One lysine on the target draws more of the antibody's attention than any of its neighbours, offering both a charged tip and a backbone for hydrogen bonds. It belongs to the CTCK domain of rat intestinal mucin-like protein, and the binder is an antibody Fv. Every structure and every effect on binding described here is computed, and none is measured.

The target sequence: CSAIPVMKEISYNGCAKNISMNFCAGSCGTFAMYSAQAQDLDHGCSCCREERTSVRMVSLDCPDGSKLSHSYTHIESCLCQGTVCE

The starting design: VH: QVQLVQSGAEVKKPGASVKVSCKASGYTFTDADIHWVRQAPGQGLEWMGYIDPLTGSTKYNEKFRGKATMTSDTSASTAYMELSSLRSDDTAVYYCARESPYIIAPVYWGQGTTVTVSS VL: DIVMTQSPSTLSASVGDRVTITCKASQDIRDWLAWYQQKPGKAPKLLISDATKLQSGVPSRFSGSGSGTEFTLTISSLQPDDFATYFCQQYYSTVETFGQGTKLEIK

A model of the two together, with the target as the first chain:
């Protein structure tokens, strides 16, 4: 589970910019085991998700030669996090 | 501690070319555009253009189209600006500058490179 | 290109004075305006971004105001370190431009 950089186009209101954006990817562990307390199988699940984020800004280039400001959530790091098994 | 360190001063004759370098450190080089700004002796600041190190895309002030060529080398974290067919009125200090992910205006500036064109 | 016009071109003042520098844009640039300070032989230093946002490490005696086409840099109580040349810059257009500069000199 790690933050992987990818080039992605942000597009909004006809204006656009290519940026390097992180996404979380990778395997996280799951298990199932008998629990005497539950008197049934107990399950543990985890997902690869954002650990730290920040708000960043990017200027998008518009066809008319102006710029458009756009805020987005940047993923700084990723970690396997516990979640409800579905 | 973002740093932009530029190459040293250059003295050139008319008709020559010069390539100024701008080495970046303290951040991911492809995260921000690199701007080039000129300042002739006793004059104000003049925006020359920028390069996006992620894509290699450039935008030029039309005054410098054909005069200036901006490139980058991501493996060296270095931007370059080459001036061709130098004339005496190309004598100036040339700055590189970069934006931050939080401030779109150029925040971090190199120390400047003096290019002198004289016969 | 968006023309940025500063006034005055030169300003003489004394330590402790309140000074005001104006920048006019030839068209609406919203708040996409920065102010820089430059001392001889040095690179410009960003003071204010987005017309009003004071940069970290810049003394609070500096302030910016305005939007659209008219912008002002104010120094509330001038210090010896403030004698320099000041530039405005628009970055609303993909073709960016600077004002011609205002030289602030000691009287």
């Amino acid at each position: 589970c790690s933050a992987i950089p990818v080039m992605k186009e942000i597009s909004y209101n006809g204006c656009a910019k290519n940026i390097s954006m992180n996404f979380c990817a990778g395997s996280c562990g799951t298990f199932a085991m008998y629990s005497a307390q539950a008197q049934d199988l107990d399950h543990g699940c985890s997902c690869c998700r954002e650990e730290r984020t920040s708000v960043r800004m990017v200027s998008l280039d518009c066809p008319d030669g102006s710029k458009l400001s756009h805020s987005y959530t940047h993923i700084e790091s990723c970690l396997c996090q516990g979640t409800v098994c579905e | 501690q973002v740093q932009l360190v530029q190459s040293g001063a250059e003295v050139k004759k008319p008709g020559a070319s010069v390539k100024v370098s701008c080495k970046a450190s303290g951040y991911t080089f492809t995260d921000a555009d690199i701007h080039w700004v000129r300042q002739a002796p006793g004059q104000g600041l003049e925006w020359m253009g920028y390069i996006d190190p992620l894509t290699g895309s450039t935008k030029y002030n039309e005054k410098f189209r054909g005069k200036a060529t901006m490139t980058s080398d991501t493996s060296a974290s270095t931007a370059y600006m080459e001036l061709s067919s130098l004339r005496s009125d190309d004598t100036a200090v040339y700055y590189c500058a970069r934006e931050s992910p939080y401030i779109i205006a150029p925040v971090y500036w190199g120390q400047g490179t003096t290019v002198t064109v004289s016969s | 290109d968006i023309v940025m016009t500063q006034s005055p071109s030169t300003l003489s003042a004394s330590v402790g004075d309140r000074v005001t520098i104006t920048c006019k844009a030839s068209q609406d640039i919203r708040d996409w305006l920065a102010w820089y300070q430059q001392k001889p032989g040095k690179a410009p230093k960003l003071l204010i971004s987005d017309a009003t946002k004071l940069q970290s490490g810049v003394p609070s005696r500096f302030s910016g105001s305005g939007s659209g086409t008219e912008f002002t840099l104010t120094i509330s109580s001038l210090q010896p370190d403030d004698f320099a040349t000041y530039f405005c810059q628009q970055y609303y257009s993909t073709v960016e431009t600077f004002g011609q500069g205002t030289k602030l000199e000691i009287k």

HC and LC mark the binder's heavy and light chains, each numbered sequentially rather than by an antibody scheme. The lysine is target K67. In CDR-L3, LC E96 forms a salt bridge with it, LC Y91 and Y92 hydrogen-bond to it through their backbones, and LC T94 lies against it. Elsewhere, HC D31 and D33 pair with target R56 and K17, respectively, while CDR-H3 follows the target strand around M57. Each variant is built on the best design so far and compared with it, and only edits that improve the prediction are carried forward.

What happens if we combine HC P101->W in CDR-H3 with LC Y92->W in CDR-L3? The variant is a far poorer predicted binder. The proline rests against target R56 and the tyrosine against target S66, and their backbones bond to those of target M57 and K67. With two tryptophans, the antibody cannot be placed reliably. The broad rings may disturb this close approach, but neither can be blamed alone.

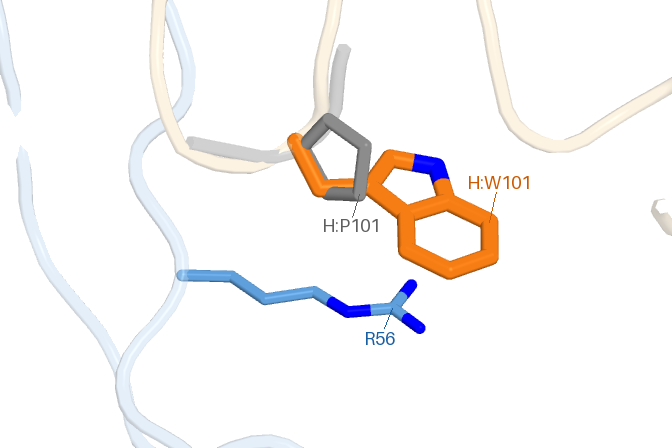
HC P101->W beside target R56, with the old side chain in gray, the new one in orange and the target in blue. Here and below, any dashes link polar atoms that lie close in one sampled model; the text counts only contacts that most of the models share.

How about two acids, HC P101->D and LC T94->E? Together they are predicted to impair binding severely. LC T94 sits against target D61 and K67 and hydrogen-bonds to the backbone of target G65. A glutamate there might be repelled by D61, although the new complex is too uncertain to confirm it.

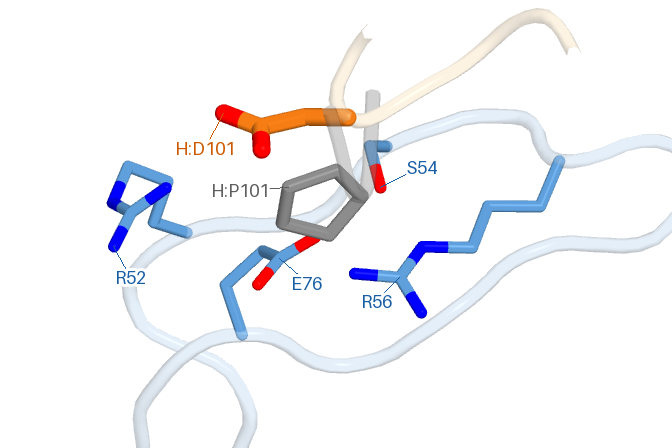
HC P101->D, with the old binder laid onto the new pose and target R52, S54, R56 and E76 drawn.

What does HC P101->D do by itself? It too gives a much poorer predicted binder, with no dependable binding position. An acid near target R56 sounds attractive, but a salt bridge needs the right geometry. This position probably wants a surface to lay against the arginine, which a small charged group supplies poorly.

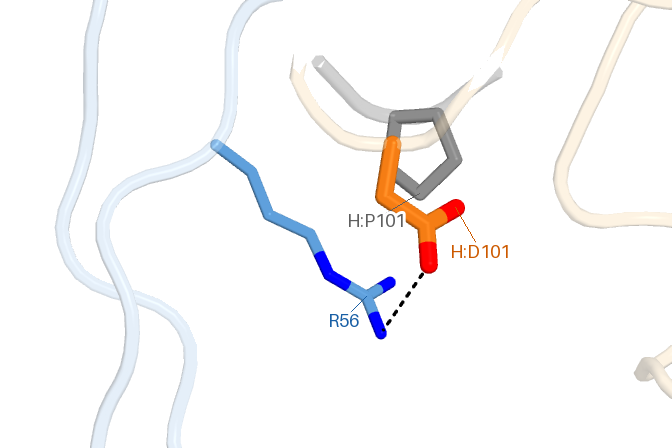
HC P101->D next to target R56.

In CDR-H2, what follows from HC D52->S? The edit is predicted to impair binding. The aspartate only grazes target K17 and N18, yet with serine the docking becomes uncertain. Its charge may complement K17 from a distance, but such faint contacts do not settle the matter.

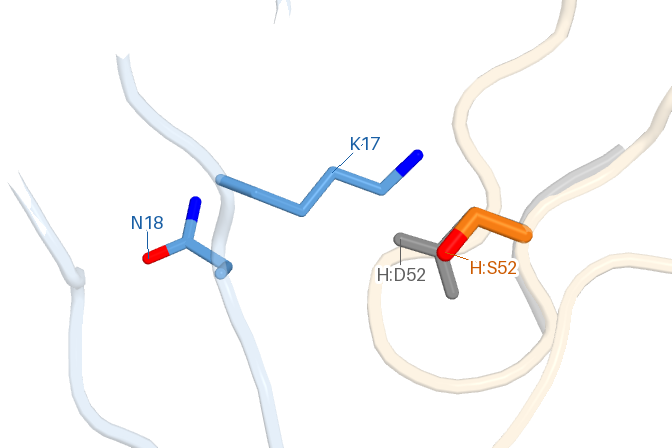
HC D52->S with target K17 and N18.

Does LC T94->S, the removal of one methyl group, make a difference? Yes, the variant is a far poorer predicted binder. Serine keeps a hydroxyl that could bond to the backbone of target G65, but no convincing complex emerges. Threonine's branch plausibly fills the space by target D61 and K67 while holding that hydroxyl in position.

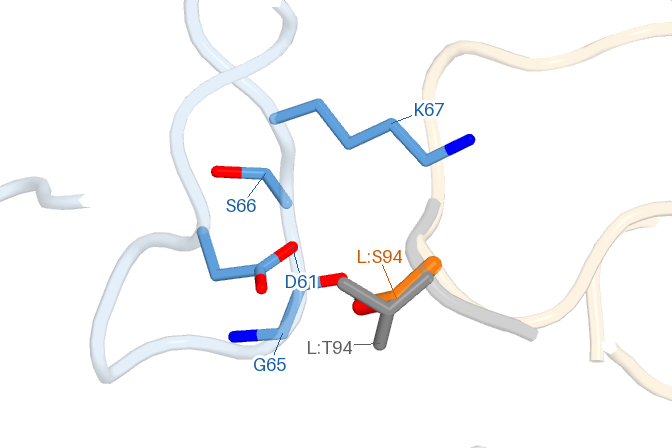
LC T94->S among target D61, G65, S66 and K67.

What would you expect from LC Y92->T? In this design it is predicted to impair binding greatly. Tyrosine leans on target S66 and pairs its backbone with target K67, whereas the threonine variant finds no clear seat. The ring's contact may matter in this particular setting, though that does not make it a general requirement.

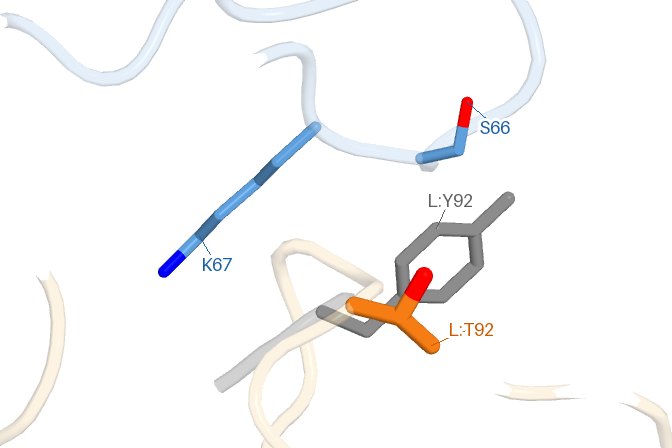
LC Y92->T beside target S66 and K67.

And if both neighbouring tyrosines change, through LC Y91->E and LC Y92->N? The result is a poorer predicted binder. Both original residues hold target K67 through backbone atoms, which the replacements also possess, yet the modelled complex becomes unreliable. Trading two rings for polar groups may alter the loop's shape, but their separate effects are unknown.

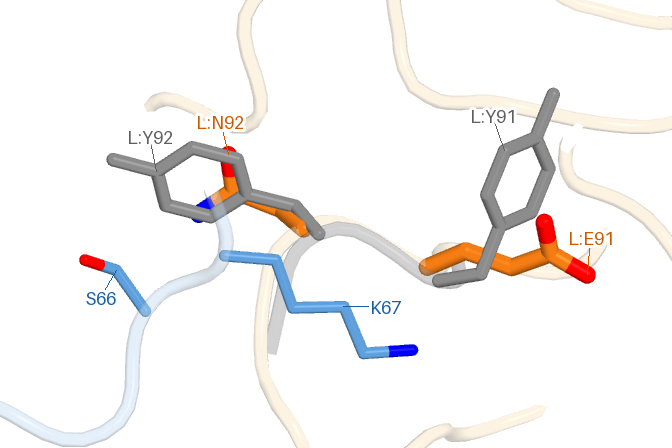
LC Y91->E and LC Y92->N with target S66 and K67.

Back in CDR-H3, how does HC P101->Y fare? It is predicted to improve binding slightly, and this becomes the best design so far. Tyrosine keeps both the contact with target R56 and the backbone bond to target M57. Its ring may suit the arginine's flat, charged end. Since tryptophan was tried only alongside another edit, we cannot rank the two aromatics.

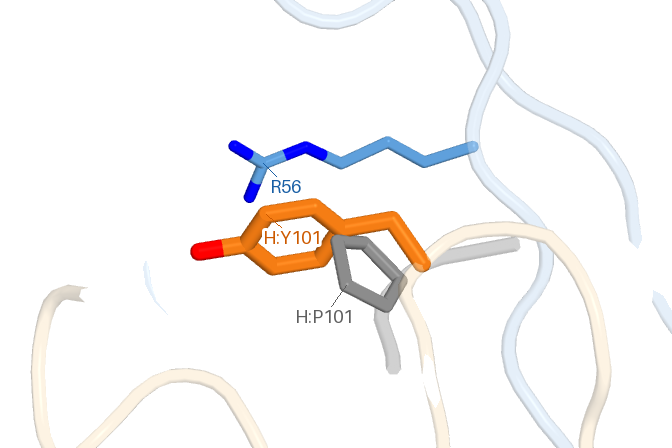
HC P101->Y against target R56.

With HC Y101 in place, what comes of LC W32->E plus LC S93->Q? This is a much poorer predicted binder. The CDR-L1 tryptophan covers target K67, L68 and S69, and the serine bonds to the backbone of target G65. After the edits, no placement is trustworthy. Glutamate probably cannot replace so broad a surface, and glutamine may overreach the serine's bond, so either could be responsible.

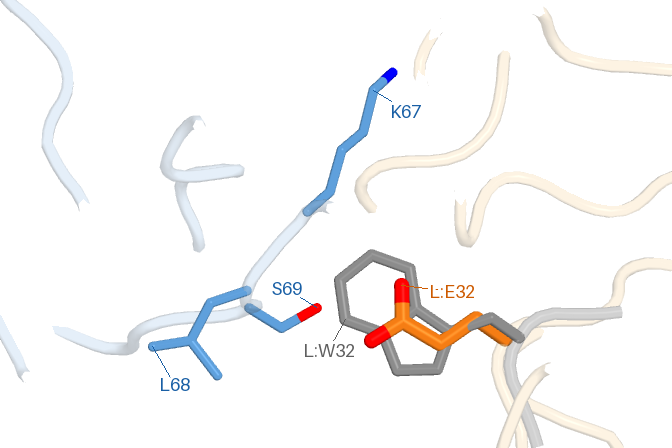
LC W32->E with target K67, L68 and S69.

What about exchanging one aromatic for another, with LC Y91->W? The exchange is predicted to impair binding. Tyrosine's link to the target is a backbone bond to K67, and with tryptophan the whole arrangement is in doubt. Perhaps this side chain's fit within the antibody helps to position the backbone.

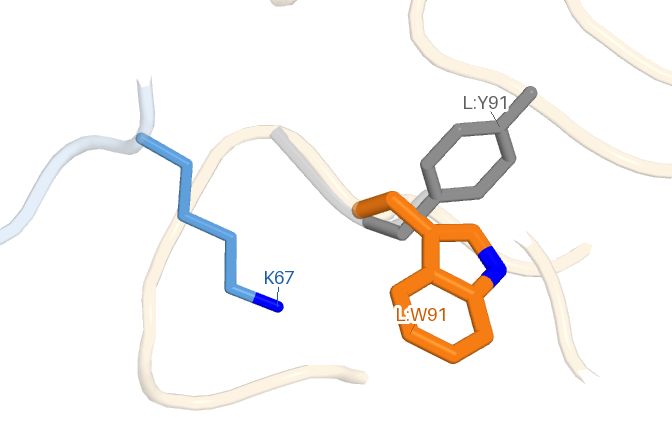
LC Y91->W near target K67.

How does a small acid do in the same place, as LC Y91->D? The variant is a poorer predicted binder. The backbone bond to target K67 survives, and HC I104 even gains a contact with target M57, so the contacts do not explain the loss. With larger and smaller replacements both falling short, tyrosine's particular shape seems to matter.

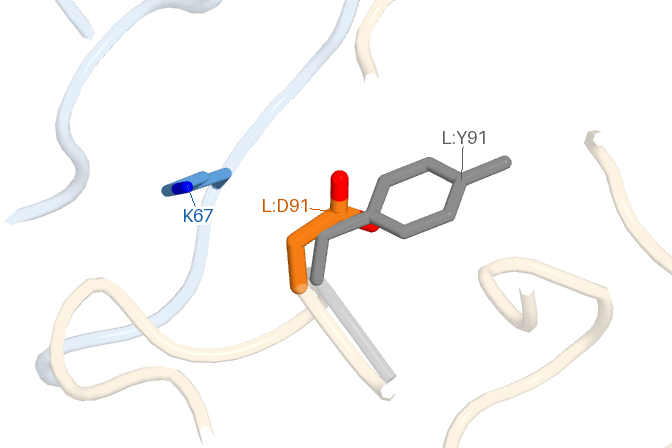
LC Y91->D near target K67.

One position along, what is the effect of LC Y92->E? Predicted binding is essentially unchanged, and the tyrosine stays. Glutamate retains the backbone pairing with target K67 but gives up the contact with target S66. LC R30 gains a hydrogen bond to the K67 backbone while LC T94 loses one to target G65, so gains and losses may cancel.

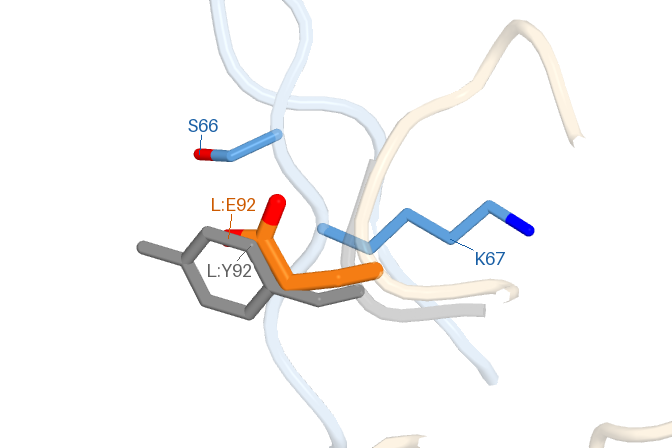
LC Y92->E beside target S66 and K67.

Suppose we pair HC D31->Q with LC R30->M, in the first CDR of each chain? The pair is predicted to impair binding heavily, leaving no well-defined complex. HC D31 forms a salt bridge with target R56 that neutral glutamine cannot reproduce, while LC R30 has no consistent target contact. The lost bridge is a plausible cause, but the edits are not tested separately.

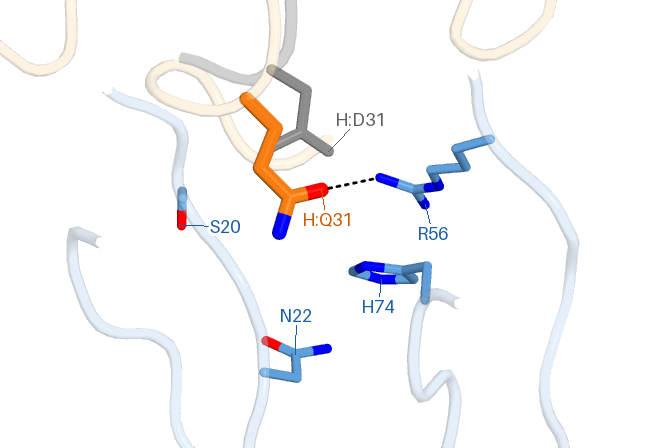
HC D31->Q with target S20, N22, R56 and H74.

Where do HC I104->S and LC S93->E take us? They yield a far poorer predicted binder. The isoleucine lies against target S59 and S69, and LC S93 bonds to the backbone of target G65. The variant's position on the target is unresolved. Lost nonpolar bulk in one loop, a long acid in the other, or both could account for it.

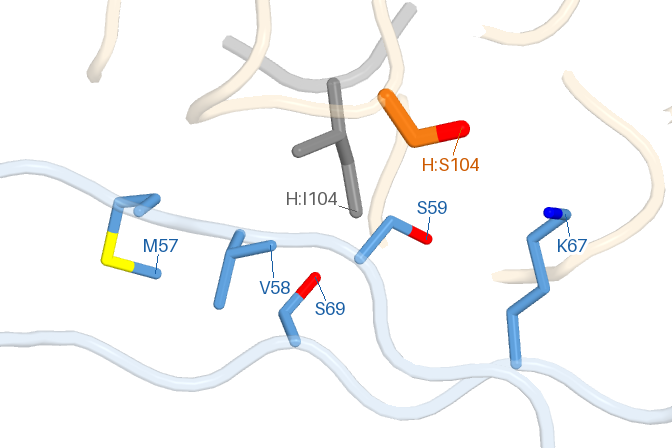
HC I104->S with target M57, V58, S59, K67 and S69.

What of two edits within CDR-H3, HC Y102->T and HC P106->L? The variant is a far better predicted binder, and both edits enter the best design so far. The contacts offer little explanation. Tyrosine rests on target V55, threonine merely brushes target V55 and M57, and neither residue at HC 106 steadily touches the target. Replacing proline might let the loop settle differently, but this variant alone cannot assign the credit.

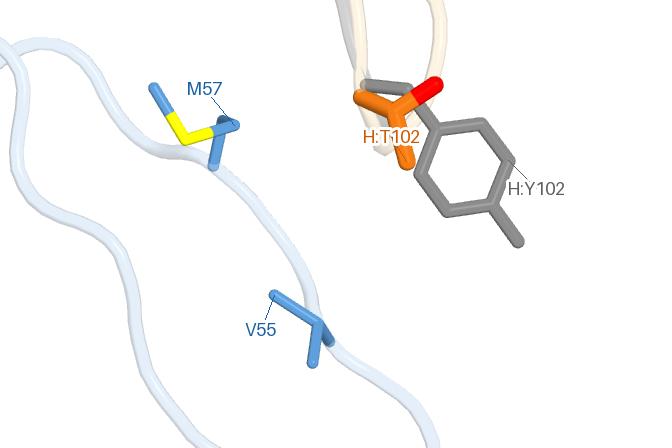
HC Y102->T with target V55 and M57.

On this new background, how does LC Y92->T behave? Predicted binding now stays about level, and the edit is not kept. Threonine preserves the backbone pairing with target K67 but loses target S66. New hydrogen bonds join HC Y50 to target D61 and LC R30 to the K67 backbone, while LC S93 loses its bond to target G65 and LC T94 its contact with K67. The same edit was very costly earlier, which suggests that the altered CDR-H3 makes this ring dispensable.

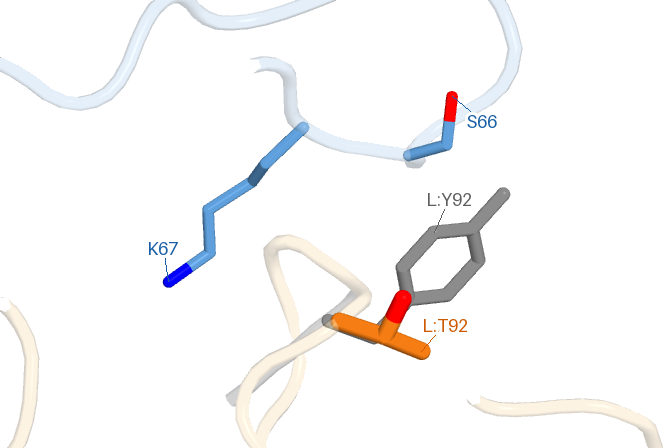
LC Y92->T with target S66 and K67.

Does moving a side-chain branch, as in HC I104->L, change anything? It is predicted to improve binding a little, and it joins the best design so far. Isoleucine touches target S59 and S69, whereas leucine lies along target M57, V58 and S59. Branching farther from the backbone seems to bring the same nonpolar bulk onto a more hydrophobic stretch of strand.

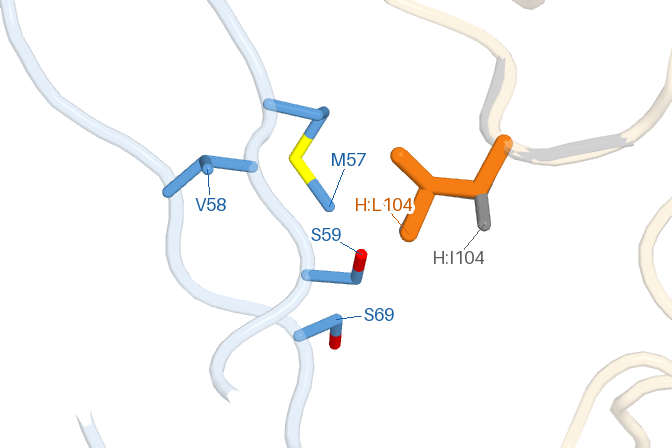
HC I104->L with target M57, V58, S59 and S69.

What if we reverse an earlier edit with HC T102->Y? Predicted binding hardly moves, so threonine remains. Tyrosine regains its contact with target V55, while LC W32 loses one with target S59. Since either residue serves at HC 102, the earlier large gain probably owes more to HC P106->L, with the caution that HC 104 has changed in between.

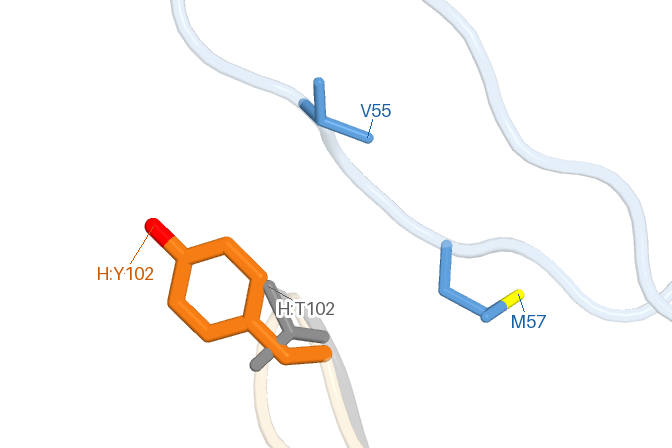
HC T102->Y with target V55 and M57.

How does CDR-H2 respond to HC L54->W? The edit is predicted to impair binding. Leucine nestles among target M7, N18, I19 and S20. Tryptophan keeps M7 and S20 but trades the other two for target P5 and V6. HC T55 gains a contact with target M7 and HC K59 a salt bridge with target D61, yet these apparently do not repay the lost fit along the strand.

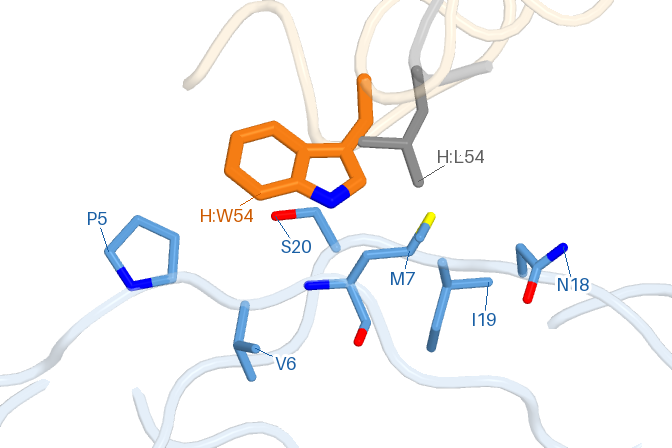
HC L54->W with target P5, V6, M7, N18, I19 and S20.

The best design overall carries HC P101->Y, Y102->T, I104->L and P106->L, with the light chain unchanged. It is a far better predicted binder than the starting design, although confidence in its modelled interface is only moderate.

Its sequence: VH: QVQLVQSGAEVKKPGASVKVSCKASGYTFTDADIHWVRQAPGQGLEWMGYIDPLTGSTKYNEKFRGKATMTSDTSASTAYMELSSLRSDDTAVYYCARESYTILALVYWGQGTTVTVSS VL: DIVMTQSPSTLSASVGDRVTITCKASQDIRDWLAWYQQKPGKAPKLLISDATKLQSGVPSRFSGSGSGTEFTLTISSLQPDDFATYFCQQYYSTVETFGQGTKLEIK

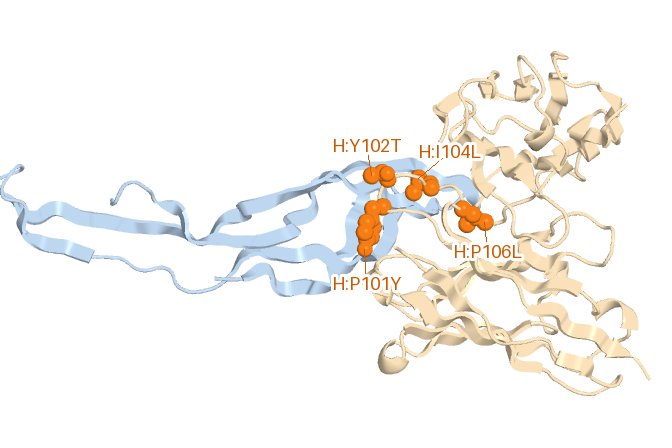
The whole final complex, with the target in pale blue, the binder in pale orange and the side chains that differ from the start as orange spheres.

So what does this target want from a binder? The predictions favor backbone pairing at two places, target M57 with HC 101 and target K67 with LC 92. Around the first, they favor tyrosine at HC 101 against target R56 and leucine at HC 104 along the strand, each by a small margin. Leucine at HC 106 probably helps indirectly, and HC 102 accepts threonine or tyrosine. Around the second, they favor keeping tyrosine at LC 91 and threonine at LC 94, along with the broad LC W32 and small LC S93, although those two were changed only in paired edits. LC 92 is more tolerant, depending on the rest of the design.

The favored design also meets target R56, K17 and K67 with acids at HC 31, HC 33 and LC 96, keeps aspartate at HC 52, and fits leucine at HC 54 against target M7 and N18 to S20. The predictions argue against aspartate at HC 101 or LC 91 despite the positive charges nearby, against tryptophan at HC 54 or LC 91, and against trimming even a methyl group from LC T94.